# Designing a minibinder against mitochondrial ATP synthase subunit delta

The target is the delta subunit of fungal mitochondrial ATP synthase.

Target sequence: MNSLRIARAALRVRPAVARMAVQRRTYADAVPDKINLSLSLPHQSIYKSQDVVQVNIPAESGDMGVLANHVPSIEQLKPGVLEIIEESGSKQYFLSGGFAVVQPNSHLSINAVEGYPLEDFSVDAVKSQLAEAQKVASGSGSEREIAEAKIEIEVLESLQAVLK

Starting binder sequence: GERVEKAEELIAEIFDKFGGLLRRFLRRLRLRRRDGDDDDDDDDGDILRRIRRFLEQLADDILAVFPQDERPAVAEVLDALIQEVMAALRNA

Modelled complex:
């Protein structure tokens, strides 16, 4: 990670906050009333170019709904619930974090590091894992172990809040 | 242009944060393999290859946001960032 600045050495232009607006050049107008979703994890693809009604993403900038004709943007995702609204119903996945890219042609690509159906989690298991992470974070382990535990706490607290 | 420069800083920020999440994922995946779950038929090398493909897919998704005349410059930045993230993961 330390060397990631090589590609950035060029300039100190003030960054766009957490999203990029794409200039009006060429994009698909008159798109359908559905958004095309691809949801990928490093080891599997959960949605492969499937049309859905709306996707609610847990963006760092705030929870946001993505529908057809949403402006192009790049959003960092915080730990939280991804809700996918289909005509037949909705599905909820808990994501540990990731990125969502809204493309110009009403395509939404979500790349998450981990994601599981929300119903797969046990409240008791989450409580137990959270207690263990808290012990590690407040303990005398290495700086790396403590930092990893703090990331784990953030993920597990978010999960606990949505499972109540 | 100036869009590429602004995008470069945002993209680098994204890949920095992704690196931390991926390191956490690798640690949890190794713990799950010890439990004998339906985790995969892979070793550490296969996991790193899957992560690289995942980052390449992310890069392709990001590129689609840019006009075609800007994509080569953005792709060069993305490629460099992917290489840096993969190097860091191999050292973890």
């Amino acid at each position: 990670m330390n060397s990631l600045r090589i590609a950035r050495a060029a300039l100190r232009v003030r960054p766009a906050v957490a999203r990029m607006a794409v200039q009006r050049r060429t994009y698909a107008d008159a798109v359908p009333d559905k958004i095309n979703l691809s949801l990928s994890l490093p080891h599997q693809s959960i949605y492969k170019s499937q049309d859905v009604v709306q996707v609610n993403i847990p963006a760092e900038s705030g929870d946001m709904g993505v529908l057809a004709n949403h402006v192009p943007s790049i959003e960092q995702l915080k730990p939280g619930v991804l809700e996918i609204i289909e005509e037949s119903g909705s599905k909820q996945y808990f994501l540990s974090g990731g990125f969502a890219v809204v493309q110009p042609n009403s395509h939404l690509s979500i790349n998450a590091v981990e994601g599981y159906p929300l119903e797969d989690f046990s409240v008791d298991a989450v409580k137990s894992q959270l207690a263990e992470a808290q012990k590690v974070a407040s303990g005398s382990g290495s700086e790396r172990e403590i930092a990893e535990a703090k990331i784990e706490i953030e993920v597990l607290e978010s999960l606990q809040a949505v499972l109540k | 242009g100036e869009r590429v420069e602004k995008a470069e800083e945002l993209i680098a920020e994204i890949f920095d944060k992704f690196g931390g999440l991926l390191r956490r994922f690798l640690r949890r995946l190794r713990l799950r393999r010890r439990d004998g779950d339906d985790d995969d038929d892979d070793d550490d090398g296969d996991i790193l290859r899957r992560i690289r493909r995942f980052l390449e897919q992310l890069a392709d998704d990001i590129l689609a946001v840019f006009p075609q005349d800007e994509r080569p410059a953005v792709a060069e930045v993305l490629d460099a960032l992917i290489q840096e993230v993969m190097a860091a993961l191999r050292n973890a």

All structures and outcomes here are computed, and no experiment backs any judgment of binding.

## 1. Q57L and V85L

What happens when leucine goes into both helix 2 and helix 3 of the binder, with Q57L and V85L?

Result: Predicted affinity stays about the same. The binder's Gln57 only grazes target Asn111, and its Val85 only grazes target Leu4. Neither leucine keeps a lasting contact, so the added hydrophobic surface seems to find no partner. The binder moves, bringing its Arg23 against target Arg144 and Glu148, without a net gain. The starting design remains the best design so far.

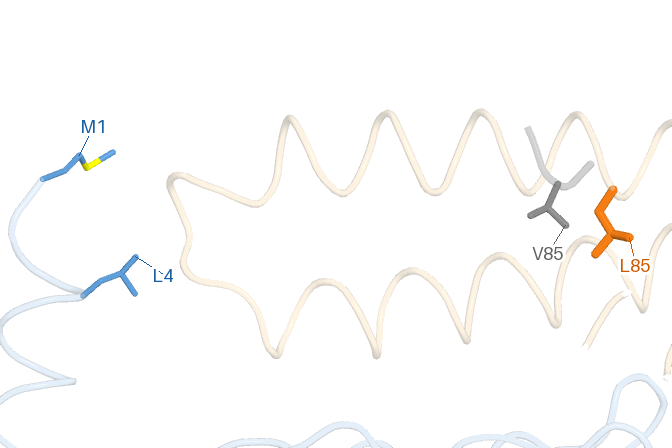
V85L near target Met1 and Leu4, with the old side chain in gray, the new one in orange and target residues in blue. Each close-up shows one of several predicted models, with close polar atoms joined by dashes; the description keeps to bonds found in a majority of the models.

## 2. R27Q

How does the binder fare when R27Q removes a positive charge from helix 1?

Result: The change is predicted to be tolerated, and is not kept. The binder's Arg27 forms a salt bridge with target Glu148, whereas neutral Gln27 just brushes it in a shifted pose. This ion pair probably contributes little, as is common when water competes for the charges.

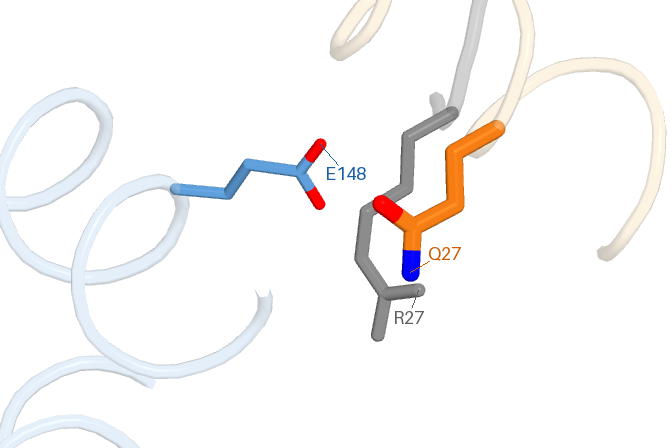
R27Q beside target Glu148.

## 3. E9D and E84L

What if E9D shortens an acidic side chain in helix 1 while E84L replaces one in helix 3?

Result: No clear difference in affinity is predicted, and neither change is retained. Beforehand, the binder's Glu9 has no persistent partner and its Glu84 rests against target Leu4. The mutant cannot be placed reliably on the target, which leaves the tie uncertain and its contacts unknown.

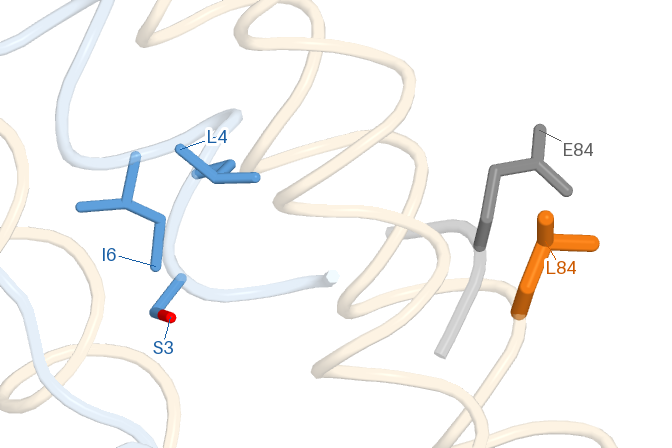
E84L with target Ser3, Leu4 and Ile6.

## 4. R32T

Does R32T, a small neutral residue in place of a long basic one in helix 1, make a difference?

Result: It is expected neither to help nor to hurt. The binder's Arg32 makes glancing contact with target Tyr116, and Thr32 loses even that as the binder repositions. So marginal a contact is apparently dispensable, and the starting design stays.

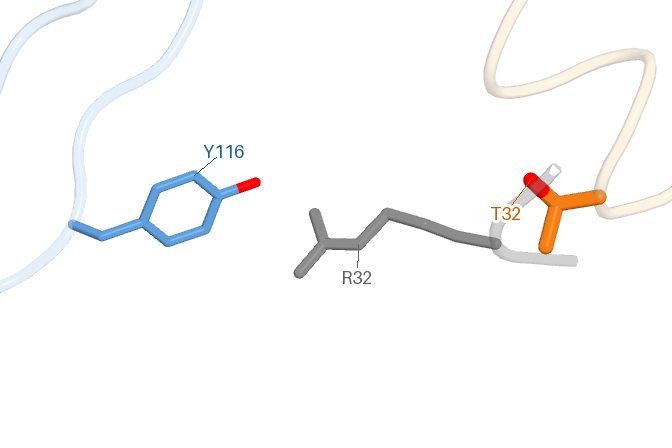
R32T near target Tyr116.

## 5. L81V

What comes of trimming a hydrophobic side chain in helix 3 with L81V?

Result: Predicted affinity is essentially unchanged. The binder's Leu81 skims target Leu4, while the shorter Val81 has no regular contact. In the altered pose, binder Arg23 meets target Glu148. Position 81 seems to supply little of the interface, and the change is dropped.

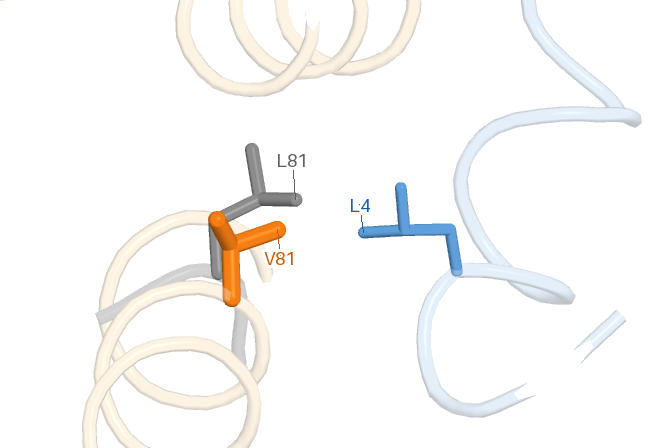
L81V near target Leu4.

## 6. A12Q

How does a longer, polar side chain in helix 1, A12Q, affect the design?

Result: This mutant is predicted to bind about as well as the starting design, which stays in place. Glutamine can donate and accept hydrogen bonds, but it needs a partner within reach. Although the binder moves, neither its Ala12 nor its Gln12 engages the target consistently.

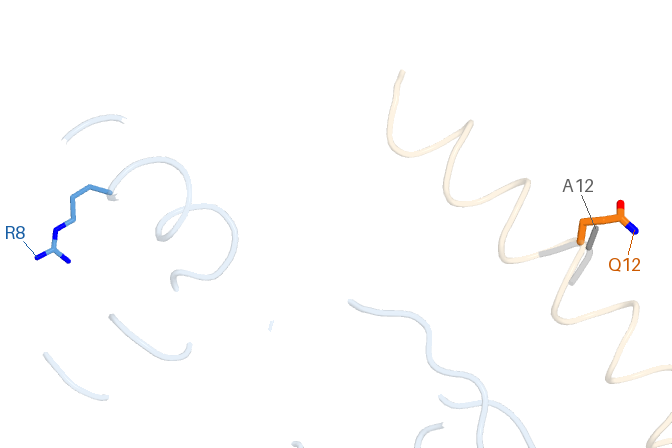
A12Q with target Arg8.

## 7. K6R

What about K6R, which exchanges one basic residue for another early in helix 1?

Result: The swap is predicted to be tolerated, with no benefit. The pose differs, but the binder's Arg6, like Lys6, forms no lasting contact with the target. With the charge preserved and no partner for the guanidinium group, there is presumably little to gain or lose. Lys6 stays.

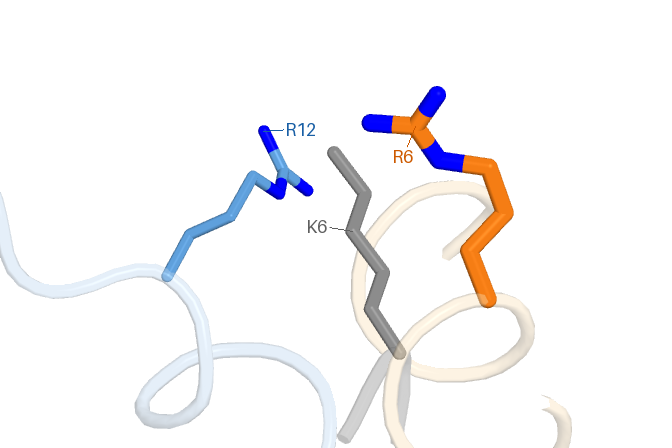
K6R near target Arg12, with the old binder laid onto the new pose.

## 8. Q57E and D61N

What happens when Q57E and D61N move a negative charge one turn along helix 2?

Result: The pair is expected to enhance affinity, and this mutant becomes the best design so far. Where the binder's Gln57 only brushes target Asn111, Glu57 hydrogen bonds to target Ser40. Binder Asn61 keeps the contacts of Asp61, lying against target Val101 and Ser109 and hydrogen bonding to Asn111, and adds a hydrogen bond to target Gln103. The binder also resettles, with its Arg23 against target Arg144 and Glu148.

An amide can donate hydrogen bonds as well as accept them, and costs less to bury than a carboxylate, which may suit these uncharged target strands. Because the changes arrive together, neither can take the credit alone.

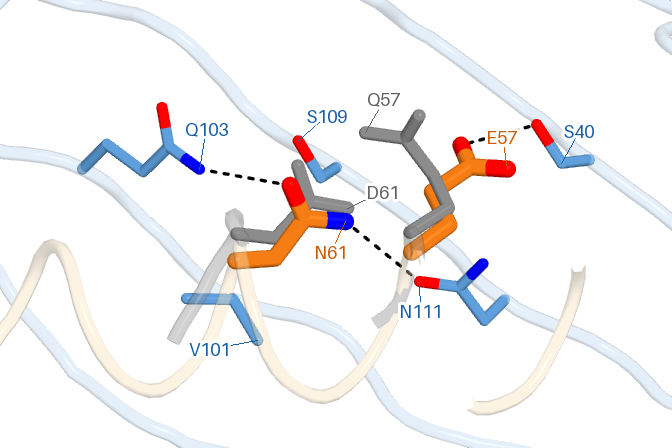
D61N and Q57E with target Ser40, Val101, Gln103, Ser109 and Asn111.

## 9. L22T and F25W

How does helix 1 respond to a smaller, polar residue and a larger ring, L22T with F25W?

Result: Predicted affinity decreases, and both changes are discarded. The binder's Leu22 lies against target Val113, and its Phe25 spans target Pro42, His43, Val113 and Glu114. Thr22 has no regular contact, and Trp25 keeps only Pro42. As the binder moves, its Phe18 leaves target Gly98 and its Arg23 leaves target Arg144 and Glu148, though its Asn61 gains a backbone hydrogen bond with target Gln103.

Lost hydrophobic cover over target Val113 is a plausible cause. Threonine may be too short, the indole too bulky, or both.

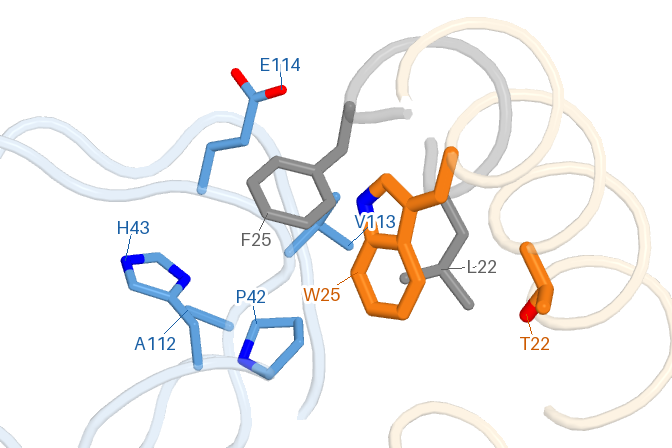
F25W and L22T with target Pro42, His43, Ala112, Val113 and Glu114.

## 10. L58H

What does an imidazole ring do in helix 2, introduced by L58H?

Result: The change is predicted to be severely damaging, so Leu58 stays. That binder leucine sits against target Phe99 and Asn111. With histidine, the model finds no dependable binding arrangement, so there are no new contacts to read. A likely explanation is that a polar ring is costly to bury beside target Phe99 unless its nitrogens find hydrogen-bond partners.

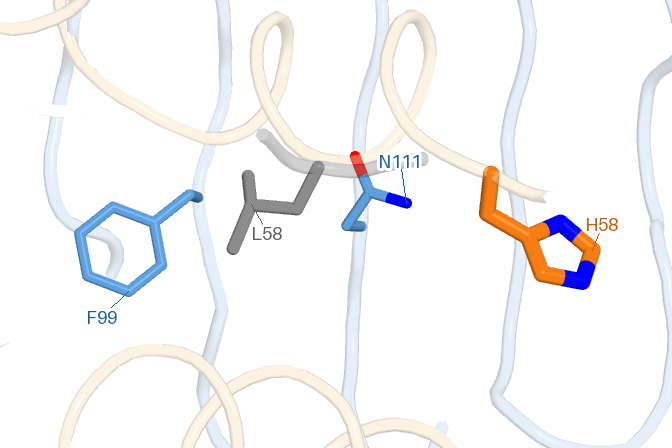
L58H with target Phe99 and Asn111, the mutant laid onto the earlier design's pose.

## 11. F25Y

What is the effect of adding a hydroxyl group in helix 1 with F25Y?

Result: Predicted affinity increases, making this the best design so far. The binder's Phe25 contacts target Pro42, His43, Val113 and Glu114. Tyr25 holds on to Pro42 and Val113 and forms a hydrogen bond with His43. The gain comes despite looser contact with target Glu114 and the loss of the salt bridge between binder Arg28 and target Glu152.

Tyrosine seems to match this mixed surface, offering a ring to the nonpolar residues and a polar tip to the histidine.

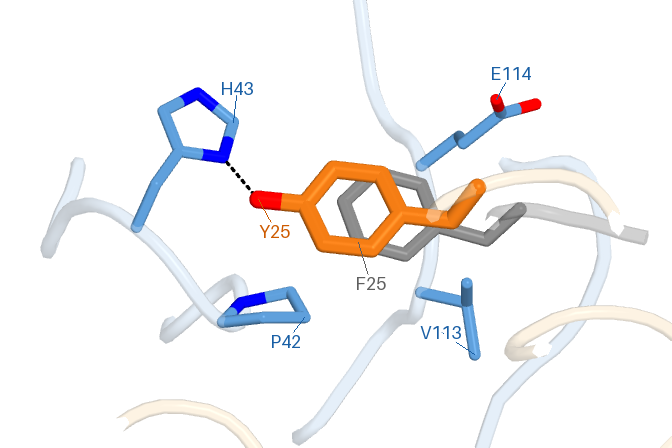
F25Y with target Pro42, His43, Val113 and Glu114.

## 12. K17R and L58F

What follows from combining K17R in helix 1 with L58F in helix 2?

Result: Together they are expected to help, and both are carried forward. The binder's Lys17 forms salt bridges with target Glu60 and Glu154. Arg17 gives these up for light contact with target Asn2, Ser3, Gln76 and Phe99. Binder Phe58 meets target Phe99 and Asn111 just as Leu58 does, and binder Asn61 gains a backbone hydrogen bond with target Gln103.

A larger nonpolar ring may fill the space beside target Phe99 more fully, though its effect is not separated from that of K17R. That a ring fits here also suggests histidine's trouble is polarity more than size.

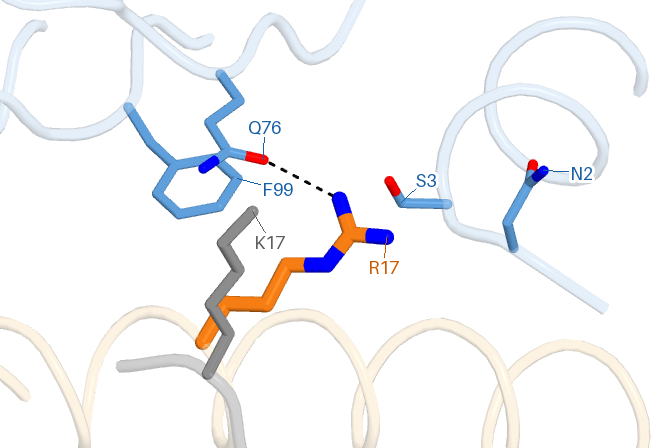
K17R with target Asn2, Ser3, Gln76 and Phe99, the old binder laid onto the new pose.

## 13. R3E

Does reversing a charge at the start of helix 1, R3E, matter?

Result: Predicted affinity holds about level, and the change is not adopted. The binder's Arg3 grazes target Val13, while Glu3 grazes target Arg12 without forming a salt bridge. The binder shifts, and its Leu21 picks up target Gly97. Position 3 appears too peripheral for its charge to count.

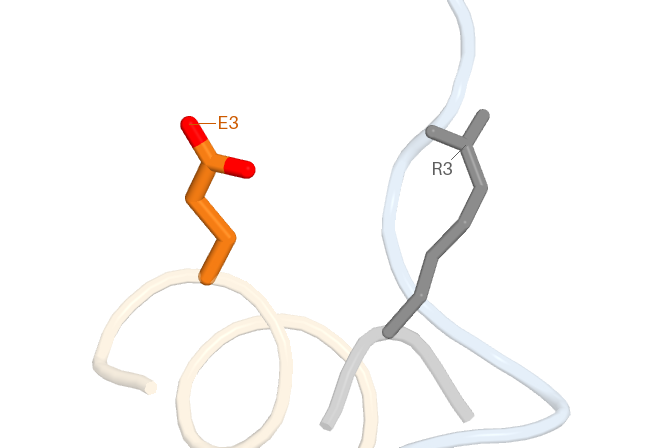
R3E with the old binder laid onto the new pose and no target residue close enough to be drawn.

## 14. L21Y and Y25K

What if helix 1 gains a tyrosine at one position and loses one a turn later, through L21Y and Y25K?

Result: This combination is expected to reduce affinity sharply, and it is rejected. In the best design so far, binder Leu21 rests on target Val113, while binder Tyr25 covers target Pro42, Val113 and Glu114 and hydrogen bonds to His43. The mutant has no trustworthy modelled position on the target. Lysine removes a flat ring from a partly hydrophobic patch, and tyrosine may crowd the leucine's site, but either change could be responsible.

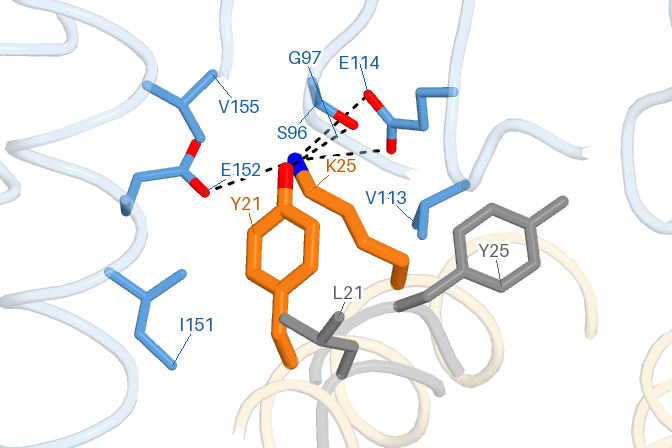
L21Y and Y25K with target residues including Gly97, Val113, Glu114 and Ile151.

## 15. F18L and N61L

How does the design take to leucines in helices 1 and 2, F18L and N61L?

Result: Predicted affinity decreases steeply, and neither change is kept. The binder's Phe18 touches target Gly98, Phe99, Asn111 and Val113, whereas Leu18 reaches only Phe99. Binder Leu61 still lies against target Val101 and Ser109, but loses the hydrogen bonds that Asn61 makes with target Gln103, Ser109 and Asn111.

The binder also moves. Its Glu57 loses target Ser40, its Phe58 loses target Asn111 and its Arg50 loses target His43, while its Leu21 gains target Ser96. Leaving the target's polar groups against a nonpolar side chain at position 61 is a plausible cost, though F18L may contribute too.

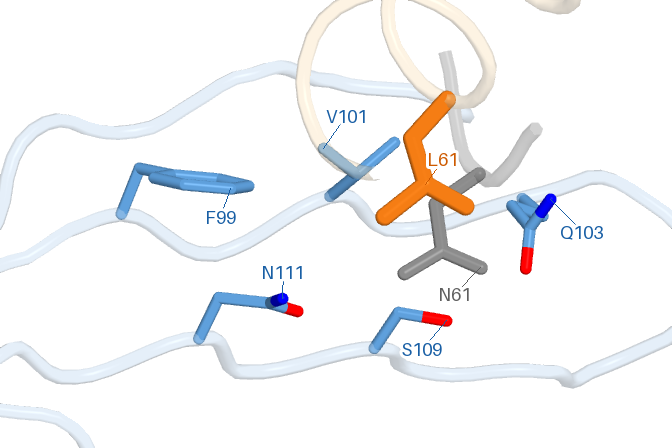
N61L with target Phe99, Val101, Gln103, Ser109 and Asn111.

## 16. F18M

What happens when F18M replaces a ring in helix 1 with a flexible chain?

Result: The change is predicted to be advantageous, and the mutant is now the best design so far. Of Phe18's partners on the target, Gly98, Phe99, Asn111 and Val113, binder Met18 keeps only Phe99. The pose adjusts, and binder Arg17 now settles against target Phe99 as well.

The contacts alone do not explain the gain, although unbranched methionine may let its neighbors fit better. Leu18 shows the same narrowed contact, which hints that N61L accounts for much of the previous mutant's predicted loss. Leucine and methionine differ in shape, however, so this remains an inference.

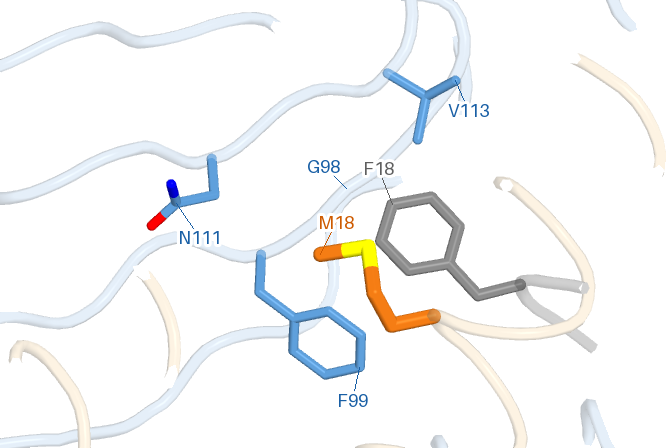
F18M with target Gly98, Phe99, Asn111 and Val113.

## 17. D16R

What does an acid-to-base switch in helix 1, D16R, bring?

Result: No appreciable effect on affinity is expected, so Asp16 stays. By this stage the binder's Asp16 has no sustained contact with the target, and Arg16 finds none in its shifted pose. The side chain probably faces mostly water, where either charge is comfortable.

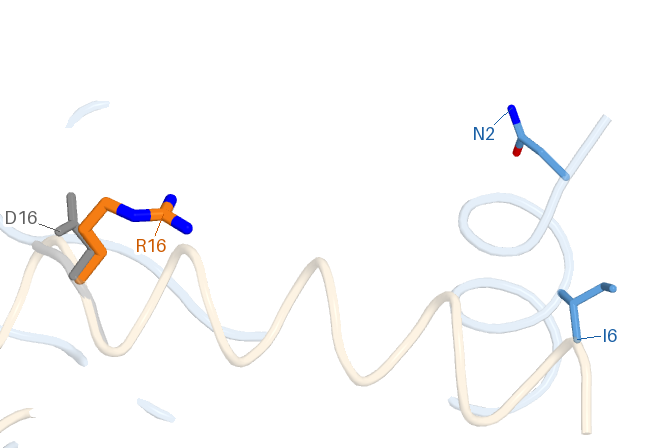
D16R with target Asn2 and Ile6.

## 18. A64M

How does a longer nonpolar side chain in helix 2, A64M, compare?

Result: It is predicted to be tolerated but no better, and is not carried forward. The binder's Ala64 and Met64 both lie against target Gln103. Methionine reaches no new partner even though the binder moves, which suggests there is room here but no pocket to fill.

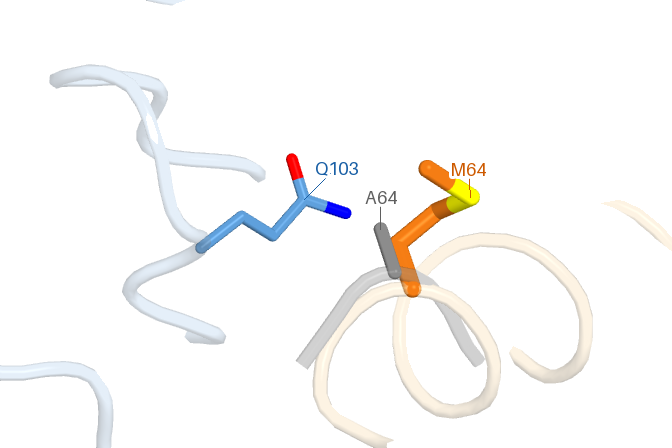
A64M beside target Gln103.

## What this target wants from a binder

The best design overall is the one from mutant 16. It carries K17R, F18M, F25Y, Q57E, L58F and D61N, has a confidently modelled interface, and is predicted to bind far better than the starting design.

Final binder sequence: GERVEKAEELIAEIFDRMGGLLRRYLRRLRLRRRDGDDDDDDDDGDILRRIRRFLEEFADNILAVFPQDERPAVAEVLDALIQEVMAALRNA

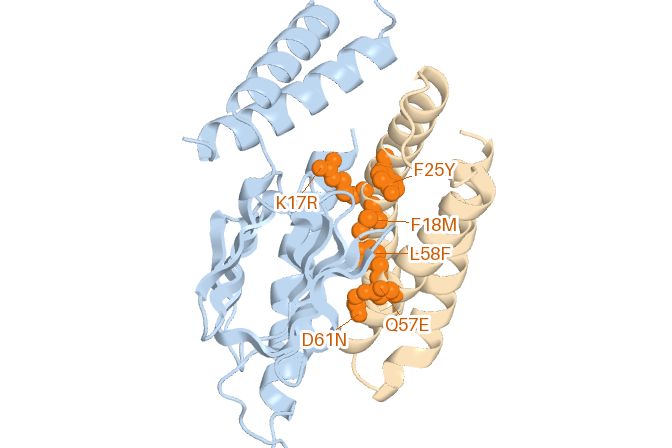
The whole final complex, with the target in pale blue, the binder in pale orange and the side chains that differ from the start as orange spheres.

The predictions favor a hydrophobic center built from binder helices 1 and 2. Binder Ile14, Arg17, Met18 and Phe58 gather around target Phe99, with flexible methionine preferred to phenylalanine at 18 and a nonpolar side chain preferred at 58. Binder Leu21 and Leu22 cover target Val113. Binder Phe54, against target Leu41, Pro42, Asn111 and Ala112, and binder Ile62, against target Ile74, extend this surface, though neither is varied here.

Around that center, the predictions favor well-placed hydrogen bonds: binder Tyr25 to target His43, binder Glu57 to target Ser40, and binder Asn61 to target Gln103, Ser109 and Asn111. Binder Arg27 pairs with target Glu148, and Arg28 with target Glu114 and Glu152, but salt bridges appear less decisive, since several are lost along the way with no net predicted penalty.

The clearest thing to avoid is histidine at binder position 58. The predictions also disfavor L22T with F25W, L21Y with Y25K, and F18L with N61L, each judged only as a pair. The changes tried at peripheral binder positions such as 3, 6, 12, 16, 32 and 81 are expected to make little difference.